The target is immunity protein 42 of a polymorphic toxin system from Rhizobium: MIFGNKEHFAIESGVSKFLKSKNQMAIGFFNIYINSFQYGVRKEDASILGSSYYEVKNRIKDTGKHGFSKLLSAAEIIHIFQYESYGIGSRVDDLIAHQDGKLLQEIIDNKIVWAPDGDAAFDDGGHVFQIDEGKMVRIIGFINDIPAKNTSEIRIEAVKFYKILQDWSDFFYKDWDRNH

The starting antibody Fv, its residues marked heavy or light and numbered sequentially along each chain: VH: DVQLQESGPSLVKPSQTLSLTCSVTGDSVKYRPWSWIRKFPGNRLEYMGYVDYSGNTRYNPSLKSRISITRDTSKNQYYLDLNSVTTEDTATYYCANDFRGYWGQGTLVTVSA VL: DIVLTQSPATLSVTPGNSVSLSCRASQSVKSYLHWYQQKSHESPRLLIKYADQRESGIPSRFRGRGRGTRFRLSINSVETEDFGMYFCQQLYRRRYTFGGGTKLEIK

Backbone model:
Amino acid sequence: MIFGNKEHFAIESGVSKFLKSKNQMAIGFFNIYINSFQYGVRKEDASILGSSYYEVKNRIKDTGKHGFSKLLSAAEIIHIFQYESYGIGSRVDDLIAHQDGKLLQEIIDNKIVWAPDGDAAFDDGGHVFQIDEGKMVRIIGFINDIPAKNTSEIRIEAVKFYKILQDWSDFFYKDWDRNH
Amino acid sequence: DVQLQESGPSLVKPSQTLSLTCSVTGDSVKYRPWSWIRKFPGNRLEYMGYVDYSGNTRYNPSLKSRISITRDTSKNQYYLDLNSVTTEDTATYYCANDFRGYWGQGTLVTVSA
Amino acid sequence: DIVLTQSPATLSVTPGNSVSLSCRASQSVKSYLHWYQQKSHESPRLLIKYADQRESGIPSRFRGRGRGTRFRLSINSVETEDFGMYFCQQLYRRRYTFGGGTKLEIK
């Protein structure tokens, strides 16, 4: 079940088992596609989909609030995240040396990280950042490796982006409600 | 100057829950992953688990039925609960951000009747 | 889980000589490997992060190298302060494990 366009931006889920708990909802997979790259584990039992559902609902609730104060390349944003969170790389960049973790604080506080570490749906190492830019939404995907791998990026109209999220969450909730 | 300090009991009886607190200064538990690691007699280190910046946890599979790691971002603390301990859980317990090399002093916990 | 095998278990050396400590992973950990020193009654001290990046304040006589499944920590001209335990840790895909350690002792 796919919402959006895999060659640009899409989300896809598959259910292997519905669960009675509204907090868990289902066992299955949740994948994000950015510029034809797939992020997320593609297996029947990859994760508990309630977490994916509520993350999407929260992102819709916070429409326009996932902003970032700096105009940086995807590589620069990824480097800030990797260095400040995990110590990956070096502190030779002036941007990192001067900011004392403030850009990481913004990434976390504005919930820019959609697919974080610790989410079993993304145990393939996939990370997805969402940055709201007014009429557009910038989406960055990568595999959190040294160096980062399979990096992809798109900008999509905010109206289209949030419609994809809404349509998926509505379908998934109705599918769960009917089948648990 | 990031500093981590473990606190909790030094003696726990078998079948009880071991509960430890890590107090962090100089950094925020909100923005980074934070770990619990233990050292057994005989110098074997075991990674127990972590809690990340989103509040998600990852546990060593050998402990997953017994372990809980939580945090309180307002107190800048994170916690270890290990249920149903046995004498095999006797170890020095460390809180750490092992990605960046910050470790607490460690606290010896003895499990004994 | 990824098993790290350190060898030798004990390494006896006269100060001034050079040594090399081995850490072998059961599967690739890419460059996600740290080296720690731990002396008696102290917490571990990070020496080398991510295979070959020396931590700030660590003497240049410590060098890490390796990638994938085979890693080494070299100590050129061992000093008396270097005796103690050395551990490798892999941080690949958040399933972190430690090696069994190498004890570096005076010959």
């Amino acid at each position: 079940m796919i919402f959006g366009n895999k060659e640009h931006f899409a989300i896809e889920s598959g259910v292997s088992k519905f669960l009675k708990s509204k907090n868990q909802m289902a066992i299955g997979f949740f994948n994000i596609y950015i510029n034809s790259f797939q992020y997320g584990v593609r297996k029947e039992d990859a994760s508990i989909l309630g977490s994916s559902y509520y993350e999407v609902k929260n992102r819709i609730k916070d429409t326009g609030k996932h902003g970032f104060s700096k105009l940086l390349s995807a590589a620069e944003i990824i480097h800030i995240f990797q260095y400040e969170s995990y110590g990956i790389g070096s502190r030779v960049d002036d941007l990192i040396a001067h900011q004392d973790g403030k850009l990481l604080q913004e990434i976390i506080d504005n919930k820019i990280v959609w697919a974080p570490d610790g989410d079993a749906a993304f145990d393939d190492g996939g990370h997805v950042f969402q940055i709201d830019e007014g009429k557009m939404v910038r989406i960055i995907g990568f595999i959190n490796d040294i160096p980062a791998k399979n990096t992809s990026e798109i900008r999509i109209e905010a109206v289209k982006f949030y419609k994809i999220l809404q349509d998926w969450s509505d379908f998934f909730y109705k599918d769960w409600d009917r089948n648990h | 100057d990031v500093q981590l300090q473990e606190s909790g009991p030094s003696l726990v009886k078998p079948s009880q829950t071991l509960s430890l607190t890590c107090s962090v200064t100089g950094d925020s538990v909100k923005y980074r992953p934070w770990s619990w690691i233990r050292k057994f007699p005989g110098n074997r280190l075991e990674y127990m688990g972590y809690v990340d910046y989103s509040g998600n946890t990852r546990y060593n599979p050998s402990l997953k039925s017994r372990i809980s790691i939580t945090r309180d971002t307002s107190k800048n603390q994170y916690y270890l609960d290990l249920n149903s301990v046995t004498t095999e859980d006797t170890a020095t317990y460390y809180c750490a951000n092992d990605f960046r090399g910050y470790w607490g002093q460690g606290t010896l916990v003895t499990v004994s009747a | 889980d990824i098993v790290l095998t350190q060898s030798p278990a004990t390494l006896s050396v006269t100060p001034g000589n050079s040594v090399s400590l081995s850490c072998r992973a059961s599967q690739s950990v890419k460059s996600y490997l740290h080296w720690y020193q731990q002396k008696s009654h102290e917490s571990p001290r990070l020496l080398i992060k991510y295979a070959d990046q020396r931590e700030s304040g660590i003497p240049s006589r410590f060098r890490g190298r390796g990638r994938g499944t085979r890693f080494r920590l070299s100590i050129n001209s061992v000093e008396t302060e270097d005796f103690g335990m050395y551990f490798c840790q892999q941080l690949y895909r958040r399933r972190y494990t430690f090696g069994g350690g190498t004890k570096l002792e005076i010959k």

All structures and outcomes here are computed, not measured.

Problem: Classify the predicted effect on binding of light Y50->L with light R93->G as increased, decreased or unchanged.

Solution: Decreased, so the starting design remains the reference, the best so far. Light Y50 in CDR-L2 hydrogen-bonds to the target's Y86 backbone and rests against I88 and I146, while light R93 in CDR-L3 only grazes the target. Losing the tyrosine may be the cost, but the mutant cannot be placed reliably.

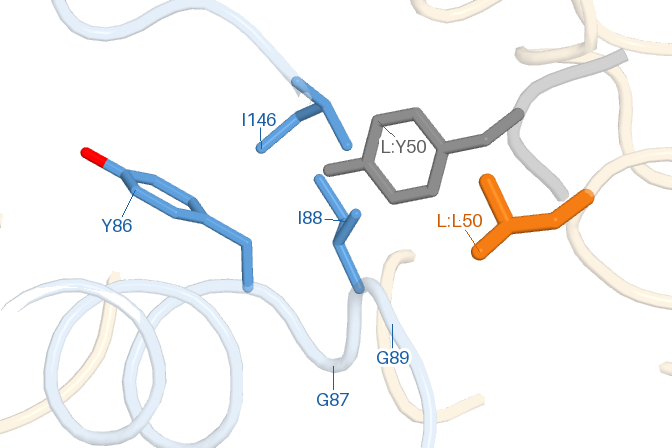
Light Y50->L near target Y86, I88 and I146, with the old side chain gray, the new one orange and the target blue. Dashes in these pictures mark polar contacts in a single prediction; the description keeps to bonds found in a majority of the models.

Problem: Where does heavy Y53->K with heavy R100->Y land relative to the reference?

Solution: Far below it, by prediction. Heavy Y53 in CDR-H2 covers target F81, I108 and P116, a nonpolar patch that probably suits lysine poorly. Heavy R100 in CDR-H3 bonds to the backbone of target Y83 and E84. The mutant's own contacts are uncertain.

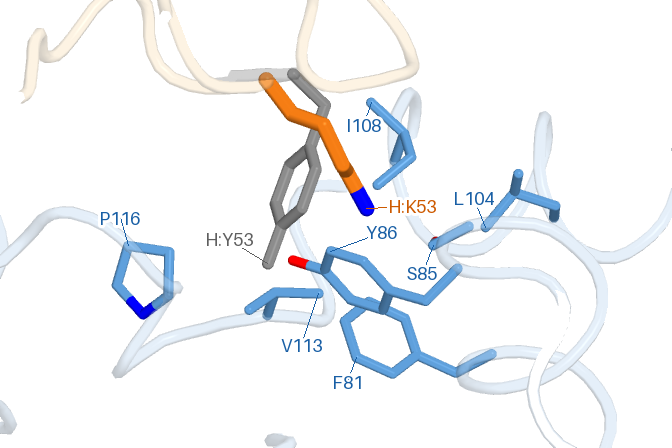
Heavy Y53->K, laid onto the reference pose, near target F81, I108 and P116.

Problem: Is heavy R32->K with heavy N56->R likely to strengthen binding?

Solution: Yes, it is predicted to, and this mutant becomes the reference. Heavy K32 in CDR-H1 gives up a salt bridge and hydrogen bond with target E84. In CDR-H2, heavy R56 trades packing against target G118 for glancing contacts that include E55 and D119. These acids may favor arginine, but the contacts do not clearly explain the gain.

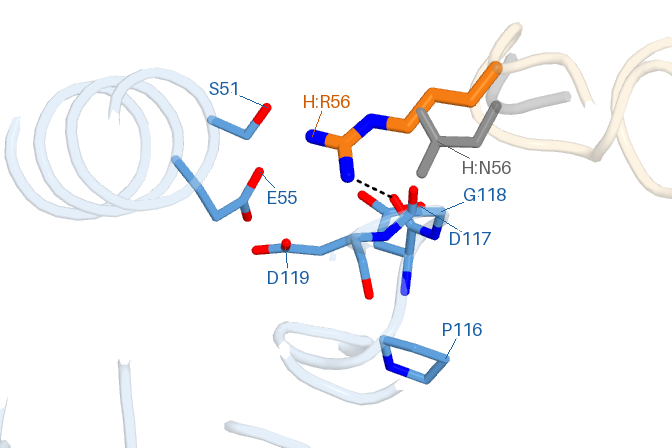
Heavy N56->R near target E55, G118 and D119.

Problem: Would you kindly tell me whether heavy Y31->E with heavy K32->R binds more tightly or more loosely than the reference?

Solution: Far more loosely, as modelled. Heavy Y31 in CDR-H1 lies against target Q105, I108 and D109 and hydrogen-bonds to D109, which could repel a glutamate. The second mutation restores the original arginine. No dependable pose emerges to confirm a cause.

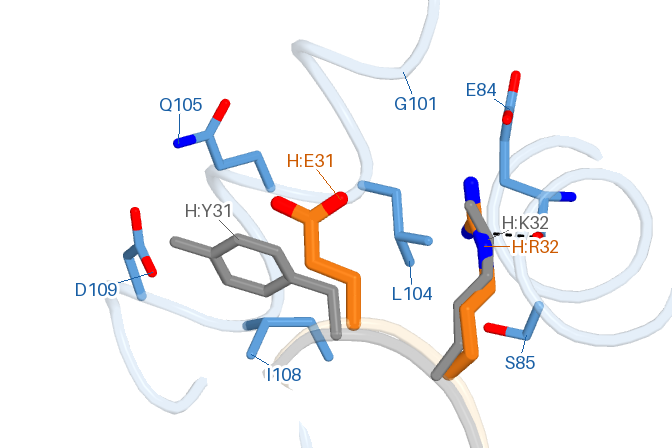
Heavy Y31->E and heavy K32->R near target E84, I108 and D109.

Problem: Tell me whether the heavy S54->Y mutant gains or loses affinity.

Solution: It gains greatly in predicted affinity and becomes the reference. This CDR-H2 serine has no lasting contact, whereas tyrosine reaches target I108, K111, V113 and P116 and hydrogen-bonds to the V113 backbone. The ring probably buries a largely nonpolar surface that serine is too short to cover. In this model, heavy R56 also forms salt bridges with target E55 and D119.

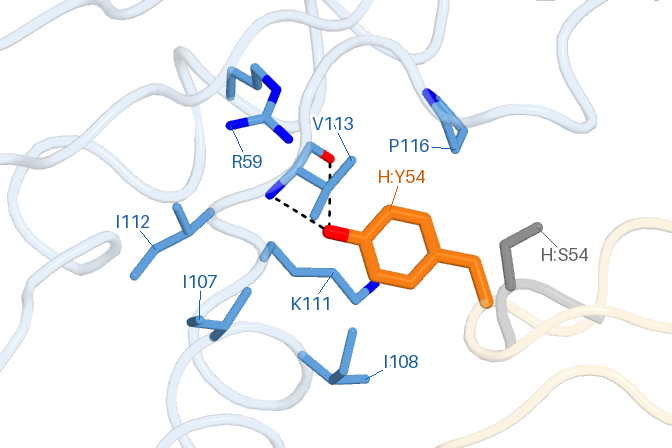
Heavy S54->Y near target I108, K111, V113 and P116.

Problem: Classify the effect on binding of heavy Y54->S with heavy R56->N.

Solution: Predicted binding is sharply decreased. Reverting both CDR-H2 residues removes the tyrosine's packing and backbone bond along with the arginine's salt bridges. Light Y32 also loses its bond to the target's D145 backbone.

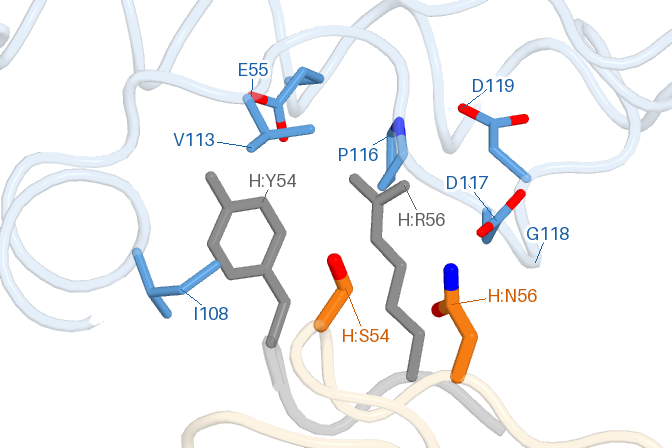
Heavy Y54->S and heavy R56->N near target E55, V113, P116 and D119.

Problem: Where does heavy R100->K land relative to the reference?

Solution: On par in the prediction, so arginine stays. Lysine keeps the hydrogen bond to the target's Y83 backbone and drops the one to E84, suggesting that either long, positive donor serves here.

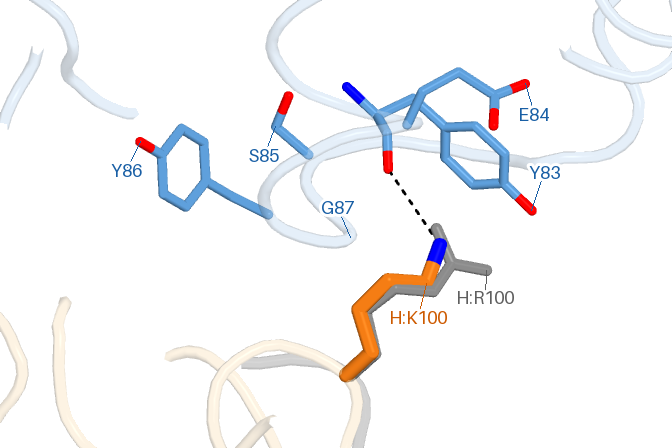
Heavy R100->K near target Y83 and E84.

Problem: Is heavy Y31->W with heavy Y53->L likely to strengthen binding?

Solution: No, it is expected to weaken it. Tryptophan keeps the contacts of heavy Y31 and adds target L104, while leucine exchanges target V113 and P116 for S85 and Y86. The cost may lie with their neighbors: heavy K30 loses its salt bridge to target D109, and heavy Y54 its hold on target K111 and the V113 backbone.

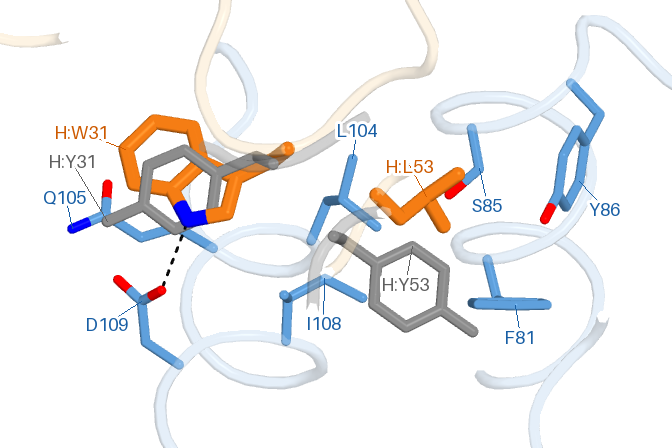
Heavy Y31->W and heavy Y53->L near target F81, L104, I108 and D109.

Problem: Could you tell me whether heavy Y31->K with heavy P33->V binds more tightly or more loosely?

Solution: More loosely, according to the model. Despite its charge, lysine forms no salt bridge with target D109 and retains only Q105. Valine, also in CDR-H1, meets target D117 instead of Y86, and heavy Y54 slips off target I108. New contacts from heavy Y50 and heavy Y53 to target D117 apparently do not compensate.

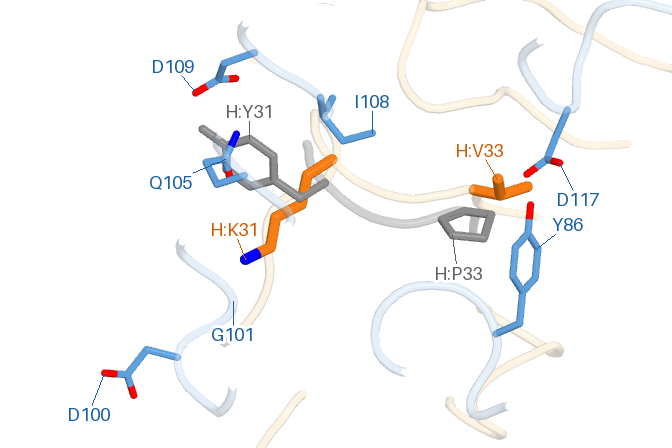
Heavy Y31->K and heavy P33->V near target Y86, Q105 and D117.

Problem: Tell me whether heavy K30->Y with heavy F99->I gains or loses affinity.

Solution: It loses predicted affinity. In CDR-H1, tyrosine swaps the salt bridge with target D109 for contact with I108. In CDR-H3, isoleucine still meets target Y86, but without an aromatic ring. Either change could be responsible.

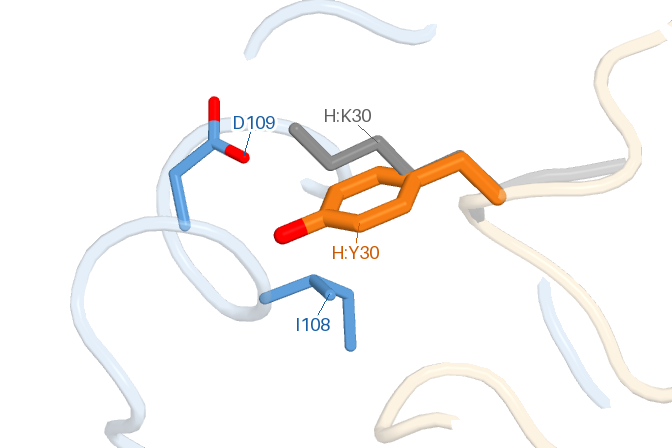
Heavy K30->Y near target I108 and D109.

Problem: Classify the effect on binding of heavy N97->D with heavy F99->E.

Solution: Computed binding is greatly decreased. Neither residue at heavy 97 holds a steady contact, and glutamate still lies against target Y86. However, heavy R100 and light Y50 lose their backbone bonds to target Y83 and Y86, respectively. Added negative charge in CDR-H3 plausibly suits this acid-rich site poorly.

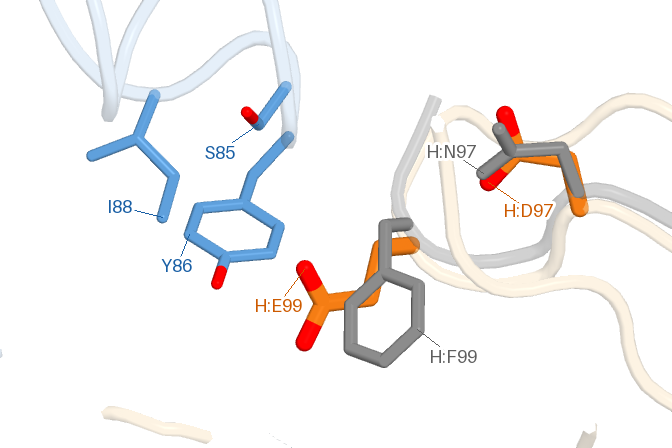
Heavy N97->D and heavy F99->E near target S85, Y86 and I88.

Problem: Where does heavy F99->Y with light Y32->F land relative to the reference?

Solution: Above it in the prediction, making this the new reference. Heavy Y99 keeps a ring against target Y86. Light F32 in CDR-L1 stays against target D145 and I146 but gives up backbone bonds to N144 and D145, and heavy R56 loses its salt bridge to target D119. These contacts leave the gain unexplained.

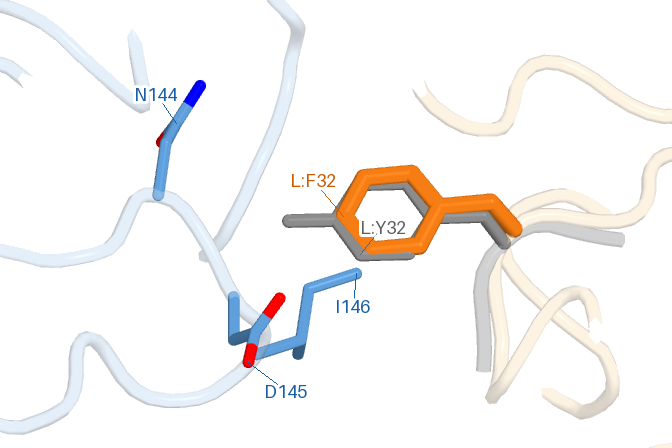
Light Y32->F near target N144, D145 and I146.

Problem: Is heavy Y53->W with heavy Y54->D likely to strengthen binding?

Solution: No, the model has it weakening. Tryptophan still covers target F81 and I108, trading P116 for V113. Aspartate merely brushes target P116, so the lost packing and backbone bond of heavy Y54 seem the likelier cause.

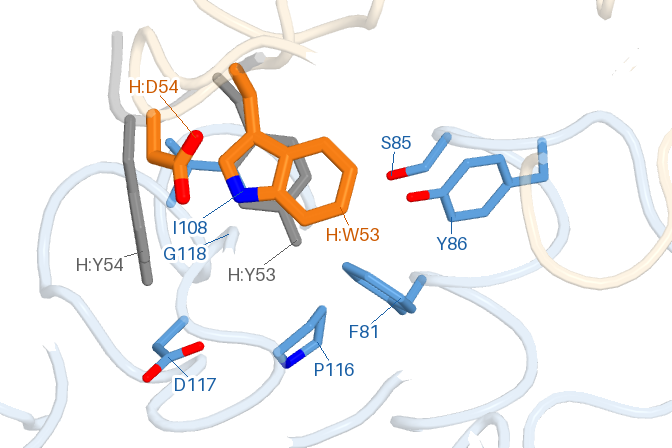
Heavy Y53->W and heavy Y54->D near target F81, I108 and P116.

Problem: Would you kindly say whether heavy Y31->G with heavy R56->K binds more tightly or more loosely?

Solution: Far more loosely, by prediction. Glycine has no side chain to replace the tyrosine's packing along the target helix or its bond to D109, and may also loosen the loop. Lysine trades contact with target P116 for a hydrogen bond to S51. New bonds from heavy Y50 and heavy D52 to the target backbone appear insufficient.

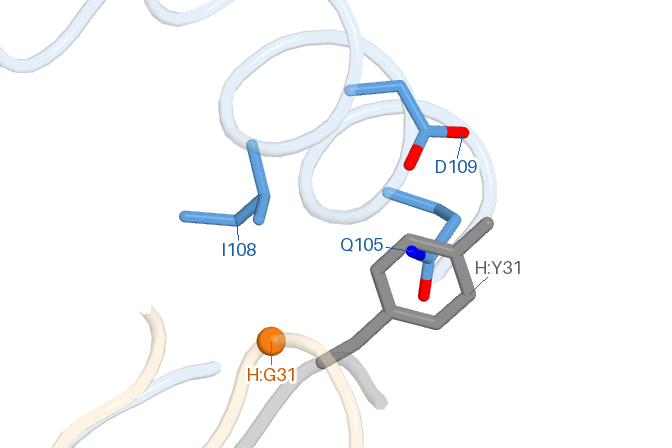
Heavy Y31->G near target Q105, I108 and D109.

Problem: Tell me whether heavy Y54->L with heavy R100->S gains or loses affinity.

Solution: It loses computed affinity. Of the tyrosine's contacts, leucine keeps only target P116, while serine loses the arginine's bond to the target's Y83 backbone. Both replacements may lack the necessary reach.

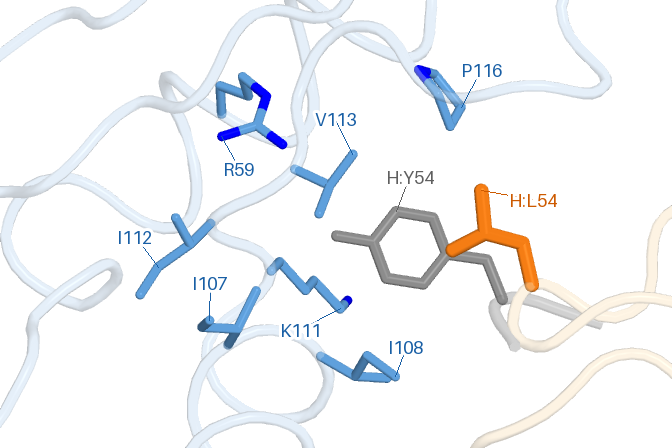
Heavy Y54->L near target I108, K111, V113 and P116.

Problem: Classify the effect on binding of light R94->S.

Solution: Predicted binding is essentially unchanged, and the reference stands. This CDR-L3 arginine only skims target D123, and serine hydrogen-bonds to it, suggesting that a positive charge is dispensable here.

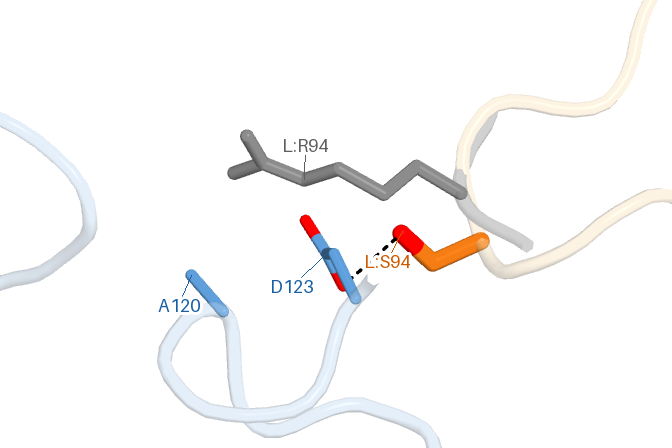
Light R94->S near target A120 and D123.

The best design, predicted to bind far better than the start, carries heavy R32->K, S54->Y, N56->R and F99->Y, plus light Y32->F: VH: DVQLQESGPSLVKPSQTLSLTCSVTGDSVKYKPWSWIRKFPGNRLEYMGYVDYYGRTRYNPSLKSRISITRDTSKNQYYLDLNSVTTEDTATYYCANDYRGYWGQGTLVTVSA VL: DIVLTQSPATLSVTPGNSVSLSCRASQSVKSFLHWYQQKSHESPRLLIKYADQRESGIPSRFRGRGRGTRFRLSINSVETEDFGMYFCQQLYRRRYTFGGGTKLEIK

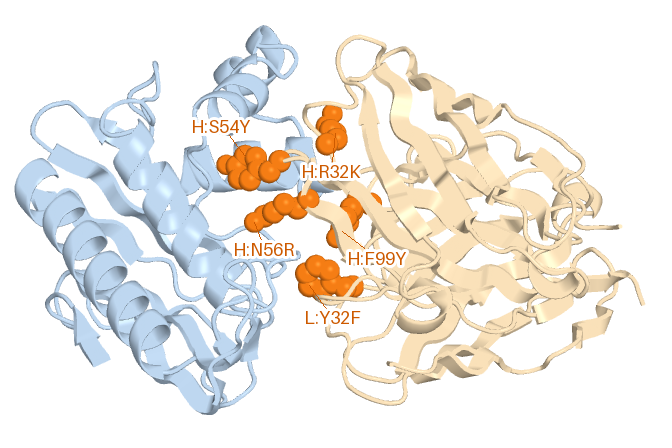
The final complex, with the target pale blue, the binder pale orange and side chains that differ from the start as orange spheres.

The predictions favor aromatic rings around target I108 and P116. Tyrosine at heavy 54 has the clearest support, combining nonpolar packing with a bond to the target's V113 backbone. Paired mutations suggest, less directly, keeping tyrosines at heavy 31, heavy 53 and light 50, an aromatic at heavy 99 against target Y86, and lysine at heavy 30 beside target D109. Arginine at heavy 56 and phenylalanine at light 32 accompany gains, though neither is tested alone. Heavy 100 accepts arginine or lysine, and light 94 tolerates serine. The predictions disfavor replacing the interface rings with small, aliphatic or charged side chains, and adding acids against this already acidic surface.